The feature to design around is a phenylalanine on a target helix, a broad aromatic face in a greasy patch ringed by charged side chains. It belongs to the DUF7793 domain-containing protein from Flavobacteriaceae, and the binder is an 87-residue minibinder of three helices. Every structure here is a computed model, and every effect is judged from the predicted interface; nothing has been confirmed by experiment.

Target sequence: MLTNYENDFASYELKDSLLYIIYKEGRYIDYDAATIIVEDRLRFQSYKSYAILCDVSLVQDISADAREYLADYGSSMVKAVALYSSAHTLRKLSNYFVAINKPKIPTNTFDNLTEAEIFLKKYI

Starting design: MSRRYLSEEELERLFREIESALRMAAAFMKAAGGEPADPDEVRRAIDEIVEDFKEEYNLSEEGAERLRRRVKEIFDEIDEYWRRRAR

Backbone model:
């Protein structure tokens, strides 16, 4: 079973029943990038759903059509999401969106990996 | 005597950071199966975001009003995007 994988935009790792996705520095996420990121995630998961830690600390921006793609296809086979970021502004604003958009997939933001993992383990 | 605030360059960098973060946060929530937000909840969120950053960065009244306009523009963009897909 493959336990790690990497493409031009992200790395994927399975550890302790959690899927870790780390976005690479300096990447603008356009439509093509979004399709690669999602399709490679689904192949890596091999028909299994996981709770996912997404490290988005280094993501710069996401194009409008990439956002549309993610909305339609980005949540397949996801049990819960921890958005991990060292970026203060992104974490603060993401909390407002959790409150107003009320995502169906359990979602929260973190700047501490241990807290993120504790959250995700509820959904293994 | 006016109080010392962020320079114009510092303020513009902060605004661009906030705008980028708003777009990314909205994308993450939509991907997680978020629903379009109620307009009243959006209005309150904008008010709270502006006050939060005004306090954190000691923005002038003018700076805070400029921030409000930019945040509102991004929320309008987000709302149009969500409604286009919510047939």
């Amino acid at each position: 079973m493959l336990t790690n994988y990497e493409n031009d935009f992200a790395s994927y790792e399975l550890k302790d029943s959690l899927l870790y996705i780390i976005y690479k520095e300096g990447r603008y996420i356009d439509y093509d990038a979004a399709t690669i990121i999602v399709e490679d995630r689904l192949r890596f998961q091999s028909y299994k759903s996981y709770a996912i830690l997404c490290d988005v600390s280094l993501v710069q921006d996401i194009s409008a059509d990439a956002r549309e793609y993610l909305a339609d296809y980005g949540s397949s086979m996801v049990k819960a999401v921890a958005l991990y970021s060292s970026a203060h502004t992104l974490r603060k604003l993401s909390n407002y969106f959790v409150a107003i958009n009320k995502p169906k997939i359990p979602t929260n933001t973190f700047d501490n990996l241990t807290e993120a993992e504790i959250f995700l383990k509820k959904y293994i | 005597m006016s109080r010392r605030y962020l320079s114009e360059e510092e303020l513009e960098r902060l605004f661009r950071e906030i705008e980028s973060a708003l777009r990314m946060a909205a994308a993450f929530m939509k991907a997680a199966g978020g629903e379009p937000a109620d307009p009243d909840e959006v209005r309150r969120a904008i008010d709270e975001i502006v006050e939060d950053f005004k306090e954190e960065y000691n923005l002038s009244e003018e700076g805070a009003e400029r921030l409000r306009r930019r945040v509102k523009e991004i929320f309008d963009e987000i709302d149009e995007y969500w409604r286009r897909r919510a047939r």

That phenylalanine is the target's F97. In the starting model, the binder's L22, A25, A26 and M29 from helix 1 and F75 and I78 from helix 3 all touch it. Helix 2 sits to one side, where the binder's F53 covers the target's T89, K92 and L93, and D52 and E56 pair with K92. At the other edge, the binder's R84 and R85 meet the target's E68 and D72. The loop after helix 1 runs along the target's N101 and K104, mostly through backbone hydrogen bonds. The starting design is the first incumbent, and each design below is compared with the incumbent of its moment.

The first design pairs S20N + A32Q, both on helix 1. When this pair is modeled, the complex with the target is essentially unaffected, so the incumbent stays. Neither S20 nor N20 has a steady target contact. A32 offers only backbone hydrogen bonds to the target's K104 and I105; Q32 keeps them and lays its longer side chain on V81 and T107. The added contact is probably worth little because a polar side chain gains little from greasy neighbors.

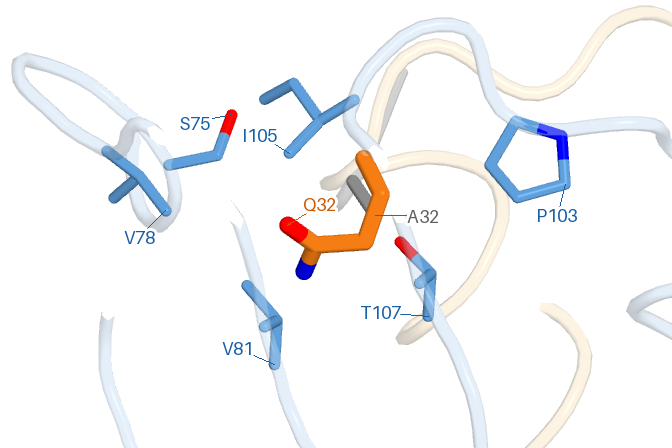
Close-up of A32Q, old side chain gray and new one orange, near the target's V81, I105 and T107 in blue. Each close-up shows one of several predicted models, with close polar atoms joined by dashes; the description keeps to bonds found in a majority of the models.

Next comes A27S + E35N, one swap on helix 1 and one in the loop. What it produces, where the target is concerned, is predicted to be unaltered binding, and the incumbent holds. A27 rests on the target's R67, and S27 only grazes R67 and A71. E35 holds the target's N101 through its backbone; N35 keeps that and adds a hydrogen bond to K104. One small loss and one small gain may simply offset each other.

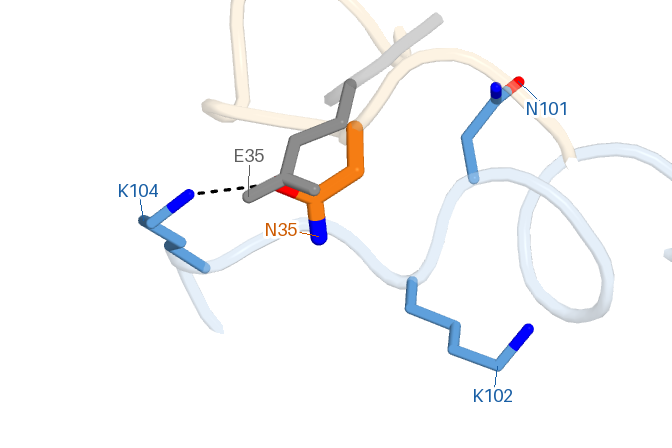
Close-up of E35N beside the target's N101, K102 and K104.

The A26L + R84I variant is predicted to be a weaker binder than the running best, and it is set aside. A26, on helix 1, touches the target's F97, and L26 still does, so the extra bulk earns no new partner. On helix 3, R84 forms a salt bridge with the target's E68 that I84 cannot make. The lost charge pair is a likely contributor, though the binder's F28 also loses the target's L90, and the two swaps are not separated.

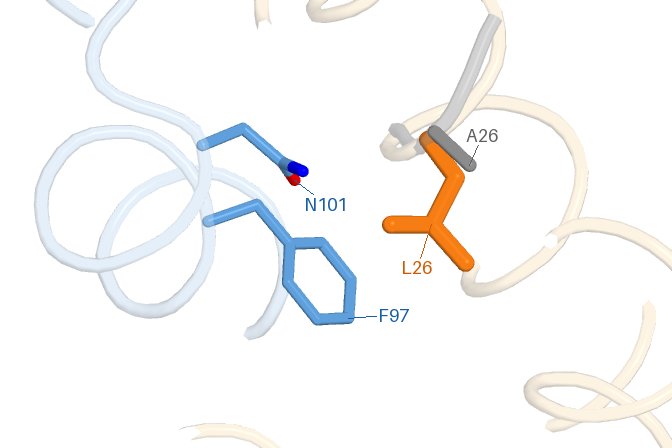
Close-up of A26L against the target's F97 and N101.

Checked E41W + Y81F in silico; it looks like a wash, and the incumbent stays. On helix 2, E41 gives up its salt bridge with the target's K102, and W41 covers A99 and I100 instead. On helix 3, Y81 hydrogen-bonds to the backbone of the target's E68; F81 has no hydroxyl to do so, but still lies on R67 and E68. New greasy contact plausibly makes up for lost polar contact.

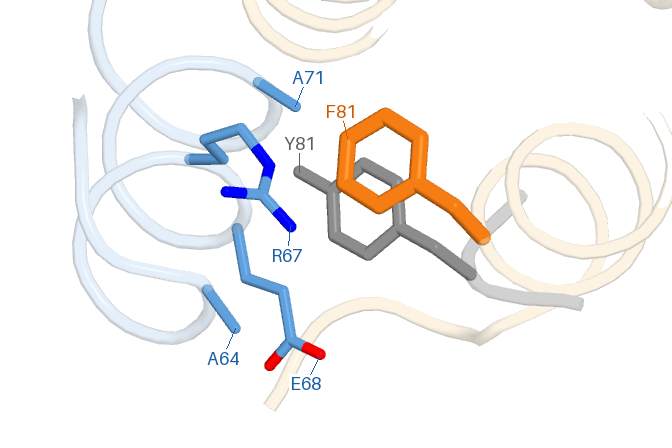
Close-up of Y81F with the target's R67, E68 and A71.

K30Q + E35Q follows, on helix 1 and in the loop. When it is modeled, the complex with the target is stabilized, and this design becomes the incumbent. The swapped residues themselves barely explain it: Q30 still touches the target's A71, and Q35 keeps E35's backbone hydrogen bonds to N101. The change shows up elsewhere, where the binder's S20 now hydrogen-bonds to the target's D61 and R23 forms a salt bridge with it. Some contacts to N101 and S75 disappear. The new pairing of opposite charges may help, but which swap matters is unresolved.

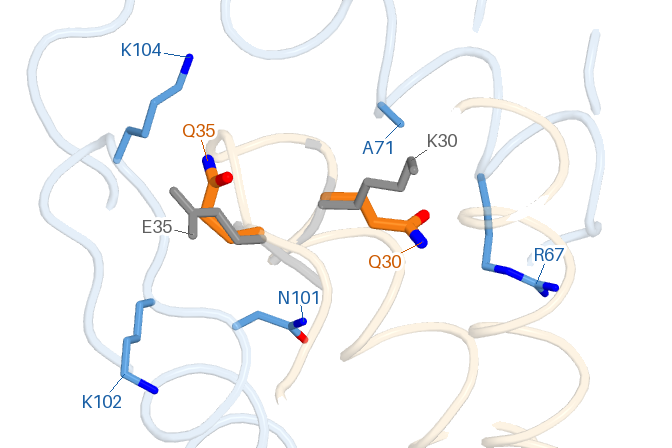
Close-up of K30Q and E35Q near the target's A71, N101 and K104.

From that base, F53M + I78V is modeled, with swaps on helices 2 and 3. What it produces, where the target is concerned, is much weaker predicted binding, and it is dropped. F53 covers the target's T89, K92 and L93; M53 keeps only K92. V78 still touches F97, as I78 does. The loss of an aromatic ring from the T89 and L93 surface is the more visible damage, though I78V cannot be cleared.

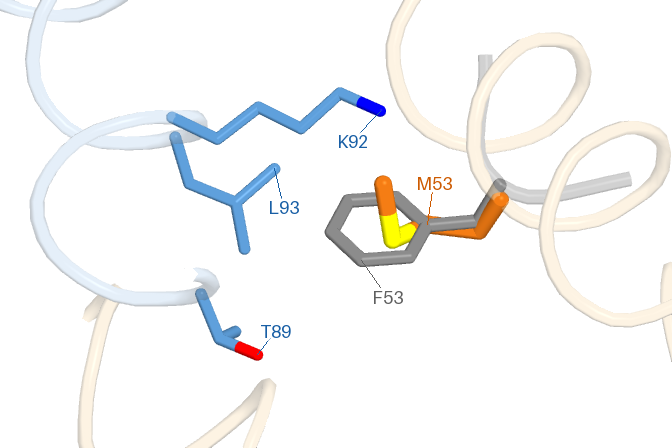
Close-up of F53M facing the target's T89, K92 and L93.

The M29V + A37P variant, on helix 1 and in the loop, is predicted to be a stronger binder than the running best, and it takes over as the incumbent. M29 touches the target's F97, V98, P103 and T107; the shorter V29 gives up T107 and picks up S94. P37 keeps A37's contact with I100. The binder's Q30 also gains a hydrogen bond to N101. One possible reason is that both new side chains are less flexible and lose less freedom on binding, but the contacts do not say which swap counts.

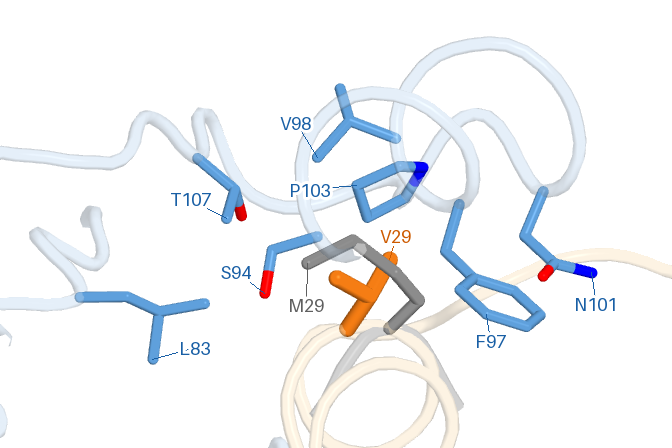
Close-up of M29V with the target's S94, F97, V98 and P103.

Checked D52P + Y81L in silico; it looks like a severe downgrade, and the incumbent stays. On helix 2, D52 forms a salt bridge with the target's K92 and a hydrogen bond to Y96; P52 merely touches K92. On helix 3, Y81 now rests on E68 and A71 and hydrogen-bonds to D72, while L81 reaches only A64. Both swaps erase polar contacts, and proline is also a poor fit within a helix.

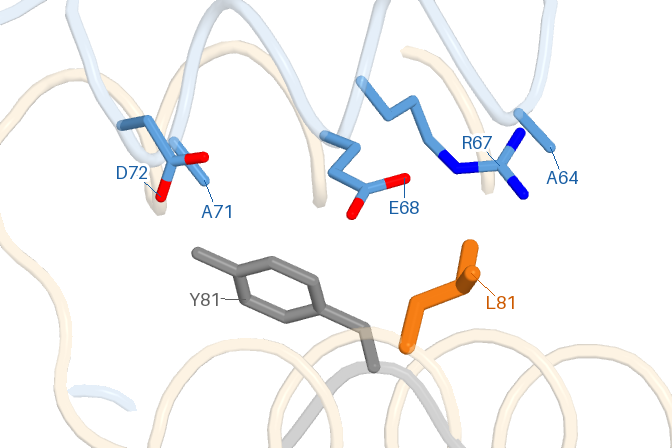
Close-up of Y81L near the target's A64, E68, A71 and D72.

Two helix 1 swaps, E17L + L22A, come next. When they are modeled, the complex is about as stable as before, and the incumbent stays. E17 loses its hydrogen bond to the target's T89, though L17 still covers that residue. L22 sits on L93 and F97, while A22 only skims them. That so large a trim costs so little is not explained by the contacts.

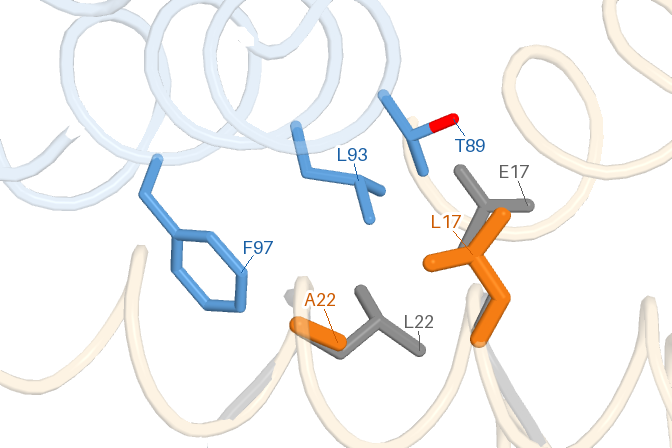
Close-up of E17L and L22A by the target's T89, L93 and F97.

E17Y + V29L returns to helix 1. What it produces, where the target is concerned, is much weaker predicted binding, so it goes no further. Y17 stays on the target's T89 but drops the hydrogen bond. L29 keeps F97 and V98 and loses S94 and P103. The longer leucine may suit this spot less well than valine, though the tyrosine shares the suspicion.

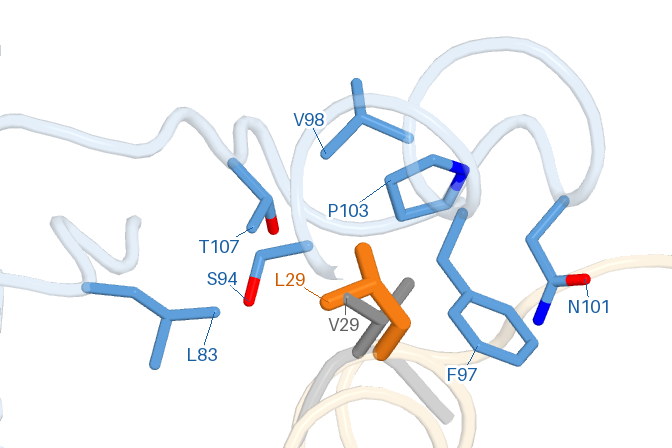
Close-up of V29L against the target's S94, F97, V98 and P103.

The G33S + D52N variant is predicted to be a weaker binder than the running best, and it is not kept. In the loop, G33 has a backbone hydrogen bond with the target's K104; S33 loses it and touches P103. On helix 2, N52 still hydrogen-bonds to K92 but has no charge to pair with it, and the bond to Y96 is gone. Lost charge and lost backbone contact are both plausible causes.

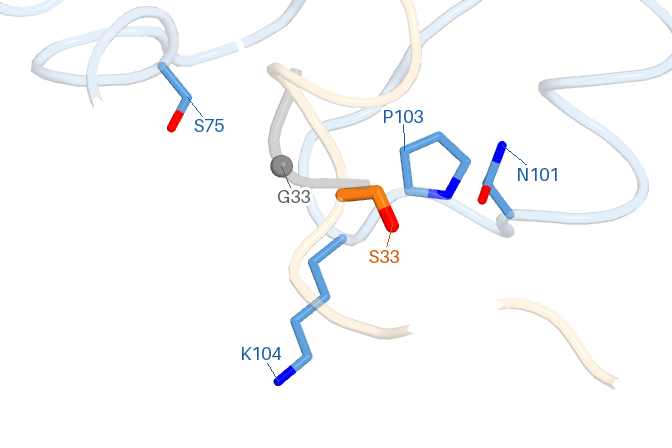
Close-up of G33S next to the target's P103 and K104.

Checked E17Q + E48L in silico; it looks like a wash, and the incumbent remains. On helix 1, Q17 has no steady contact where E17 held the target's T89. On helix 2, L48 rests on Y96 just as E48 does. The bond to T89 seems to carry little weight here, or the leucine covers its loss.

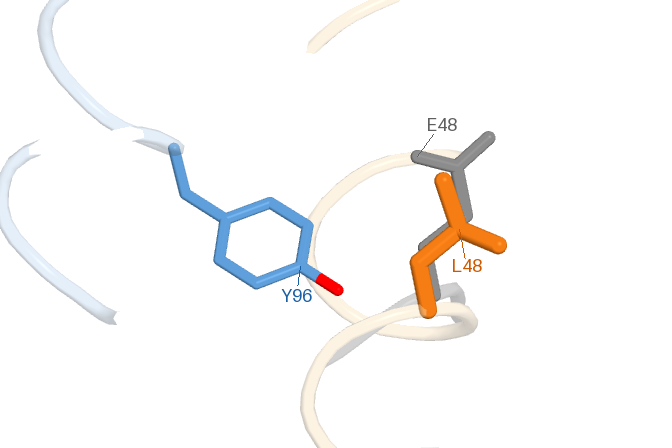
Close-up of E48L on the target's Y96.

A25M + R84H pairs a helix 1 swap with one on helix 3. When it is modeled, the complex with the target is strongly destabilized, and the incumbent stays. A25 sits on the target's L93, S94 and F97; M25 keeps all three and adds L90. H84 loses R84's salt bridge with E68. More contact at position 25 clearly does not rescue the design, perhaps because the bulkier side chain crowds a close-packed spot.

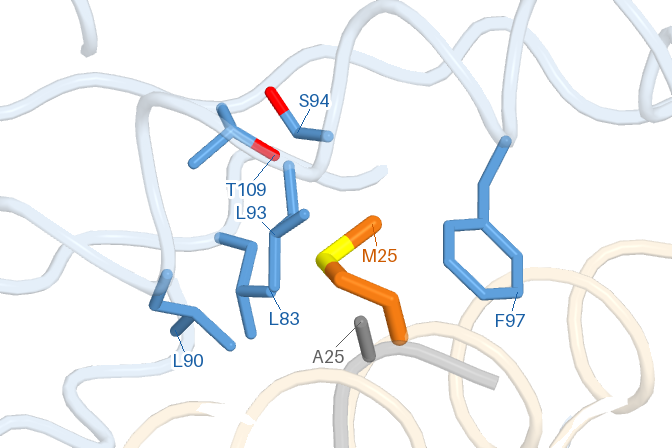
Close-up of A25M among the target's L90, L93, S94 and F97.

With A21M + Y81V, again on helices 1 and 3, what results is weaker predicted binding to the target, and the design is dropped. M21 touches the target's T89 and L90 just as A21 does. V81 loses everything Y81 offers: E68, A71 and the hydrogen bond to D72. The loss of the tyrosine's ring and hydroxyl is a reasonable suspect, with A21M not excluded.

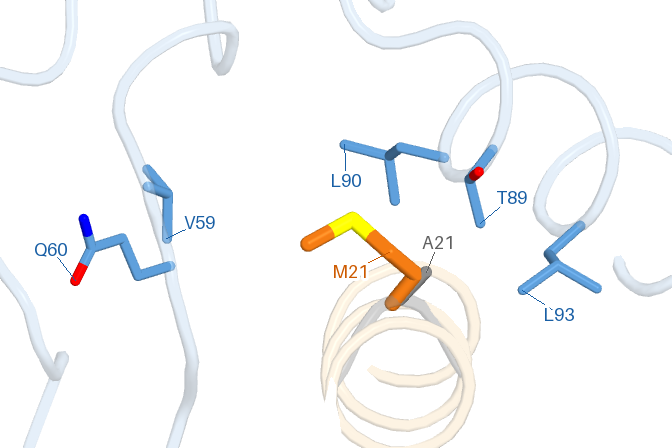
Close-up of A21M beside the target's T89 and L90.

The A21M + D52W variant is also predicted to be a weaker binder than the running best, which stays in place. M21 again matches A21's contacts, while the binder's E17 loses T89. On helix 2, W52 covers the target's T89 and K92 but gives up the salt bridge to K92 and the hydrogen bond to Y96. An uncharged ring probably replaces an acid poorly beside a lysine.

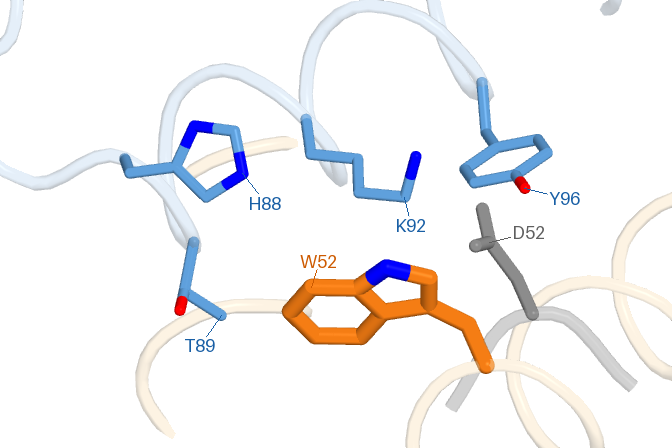
Close-up of D52W with the target's T89, K92 and Y96.

Checked A21S + M24I in silico, both on helix 1; it looks like a wash, and the incumbent is unchanged. S21 keeps A21's neighbors, T89 and L90. M24 touches the target's V59, Q60 and D61; I24 gives up Q60 and gains L90. Small stays small at 21 and greasy stays greasy at 24, which may be why little moves.

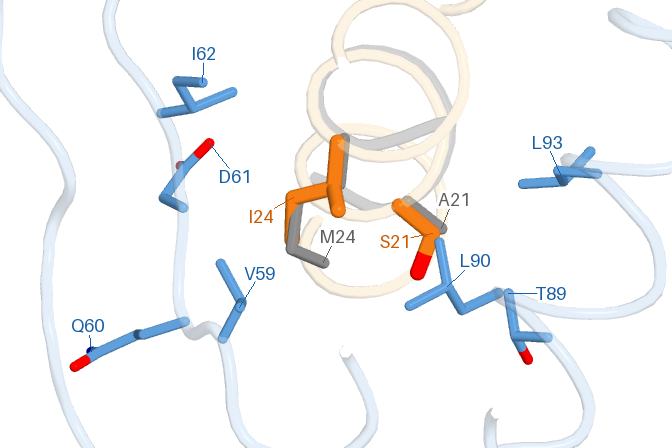
Close-up of A21S and M24I near the target's V59, D61, T89 and L90.

E41F + E48M changes two helix 2 positions. When it is modeled, the complex is about as stable as before, so the incumbent holds. F41 trades the salt bridge with the target's K102 for contact with A99 and I100, much as W41 does. M48 stays on Y96. Again, greasy contact appears to make up for a lost charge pair.

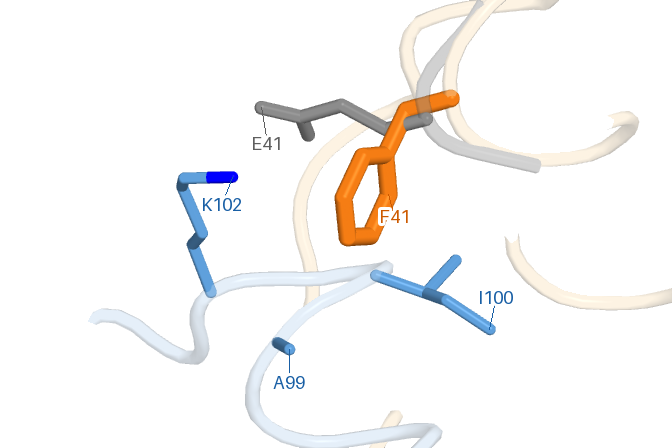
Close-up of E41F over the target's A99, I100 and K102.

With M24V + E48G, on helices 1 and 2, the predicted result is unaltered binding, and the incumbent stays. V24 touches the target's V59, D61, I62 and L90. G48 has no side chain to lay on Y96, but its backbone hydrogen-bonds to that residue. Position 24 seems content with another greasy side chain.

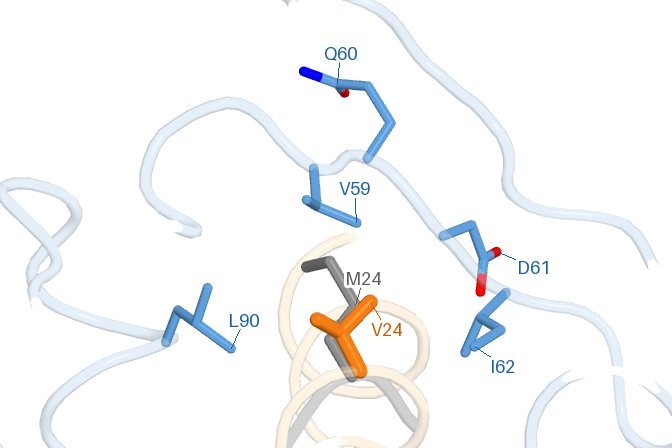
Close-up of M24V near the target's V59, D61, I62 and L90.

The A26G + Q30M variant, both swaps on helix 1, is predicted to be no different from the running best in binding, and it is not carried forward. G26 only brushes the target's R67 and F97. M30 gives up the hydrogen bond to N101 and lies on R67 and A71. The new contact may offset the lost ones.

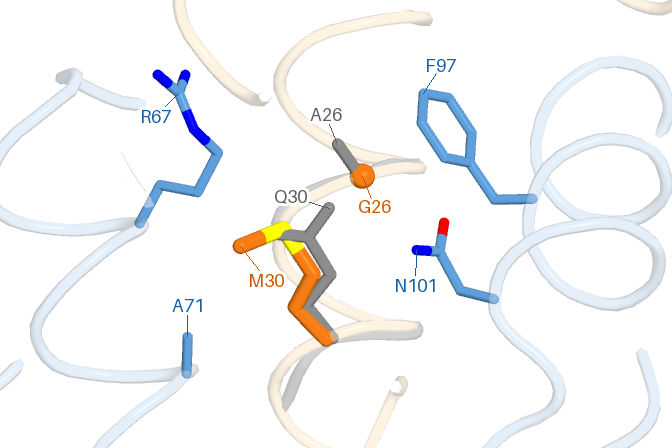
Close-up of A26G and Q30M near the target's R67, A71, F97 and N101.

The best design is therefore the one carrying K30Q + E35Q + M29V + A37P, predicted to be a far stronger binder than the start.

Final design: MSRRYLSEEELERLFREIESALRMAAAFVQAAGGQPPDPDEVRRAIDEIVEDFKEEYNLSEEGAERLRRRVKEIFDEIDEYWRRRAR

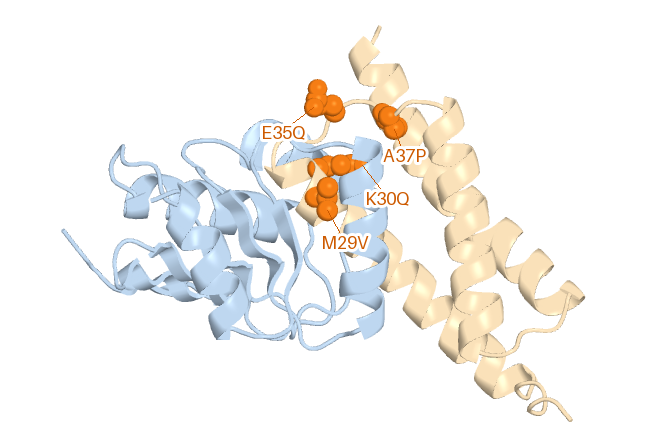
The whole final complex, target pale blue and binder pale orange, with K30Q, E35Q, M29V and A37P as orange spheres.

For the next binder to this target, the predictions favor building around F97 with a closely packed helix 1. Small side chains suit positions 21 and 25: serine is tolerated at 21, while methionine at either position appears only in weaker designs. Valine is the best-supported choice at 29. Position 24 accepts methionine, isoleucine or valine, and position 26 gains nothing visible from leucine.

On helix 2, the predictions favor an aromatic at 53 over T89 and L93, and an acid at 52 to pair with K92; proline, asparagine and tryptophan at 52 all sit in weaker designs. On helix 3, they favor arginine at 84 for E68, and an aromatic at 81, where phenylalanine is tolerated but leucine and valine are not seen to work. In the loop, glycine at 33 looks worth keeping, with glutamine at 35 and proline at 37. Positions 41 and 48 are freer, and E41 can give way to a large aromatic.

What to avoid is extra bulk against the F97 helix and the loss of charge opposite K92 or E68. Because every design changes two residues at once, these remain leanings, and single swaps at 25, 29, 52, 53 and 84 would sharpen them most.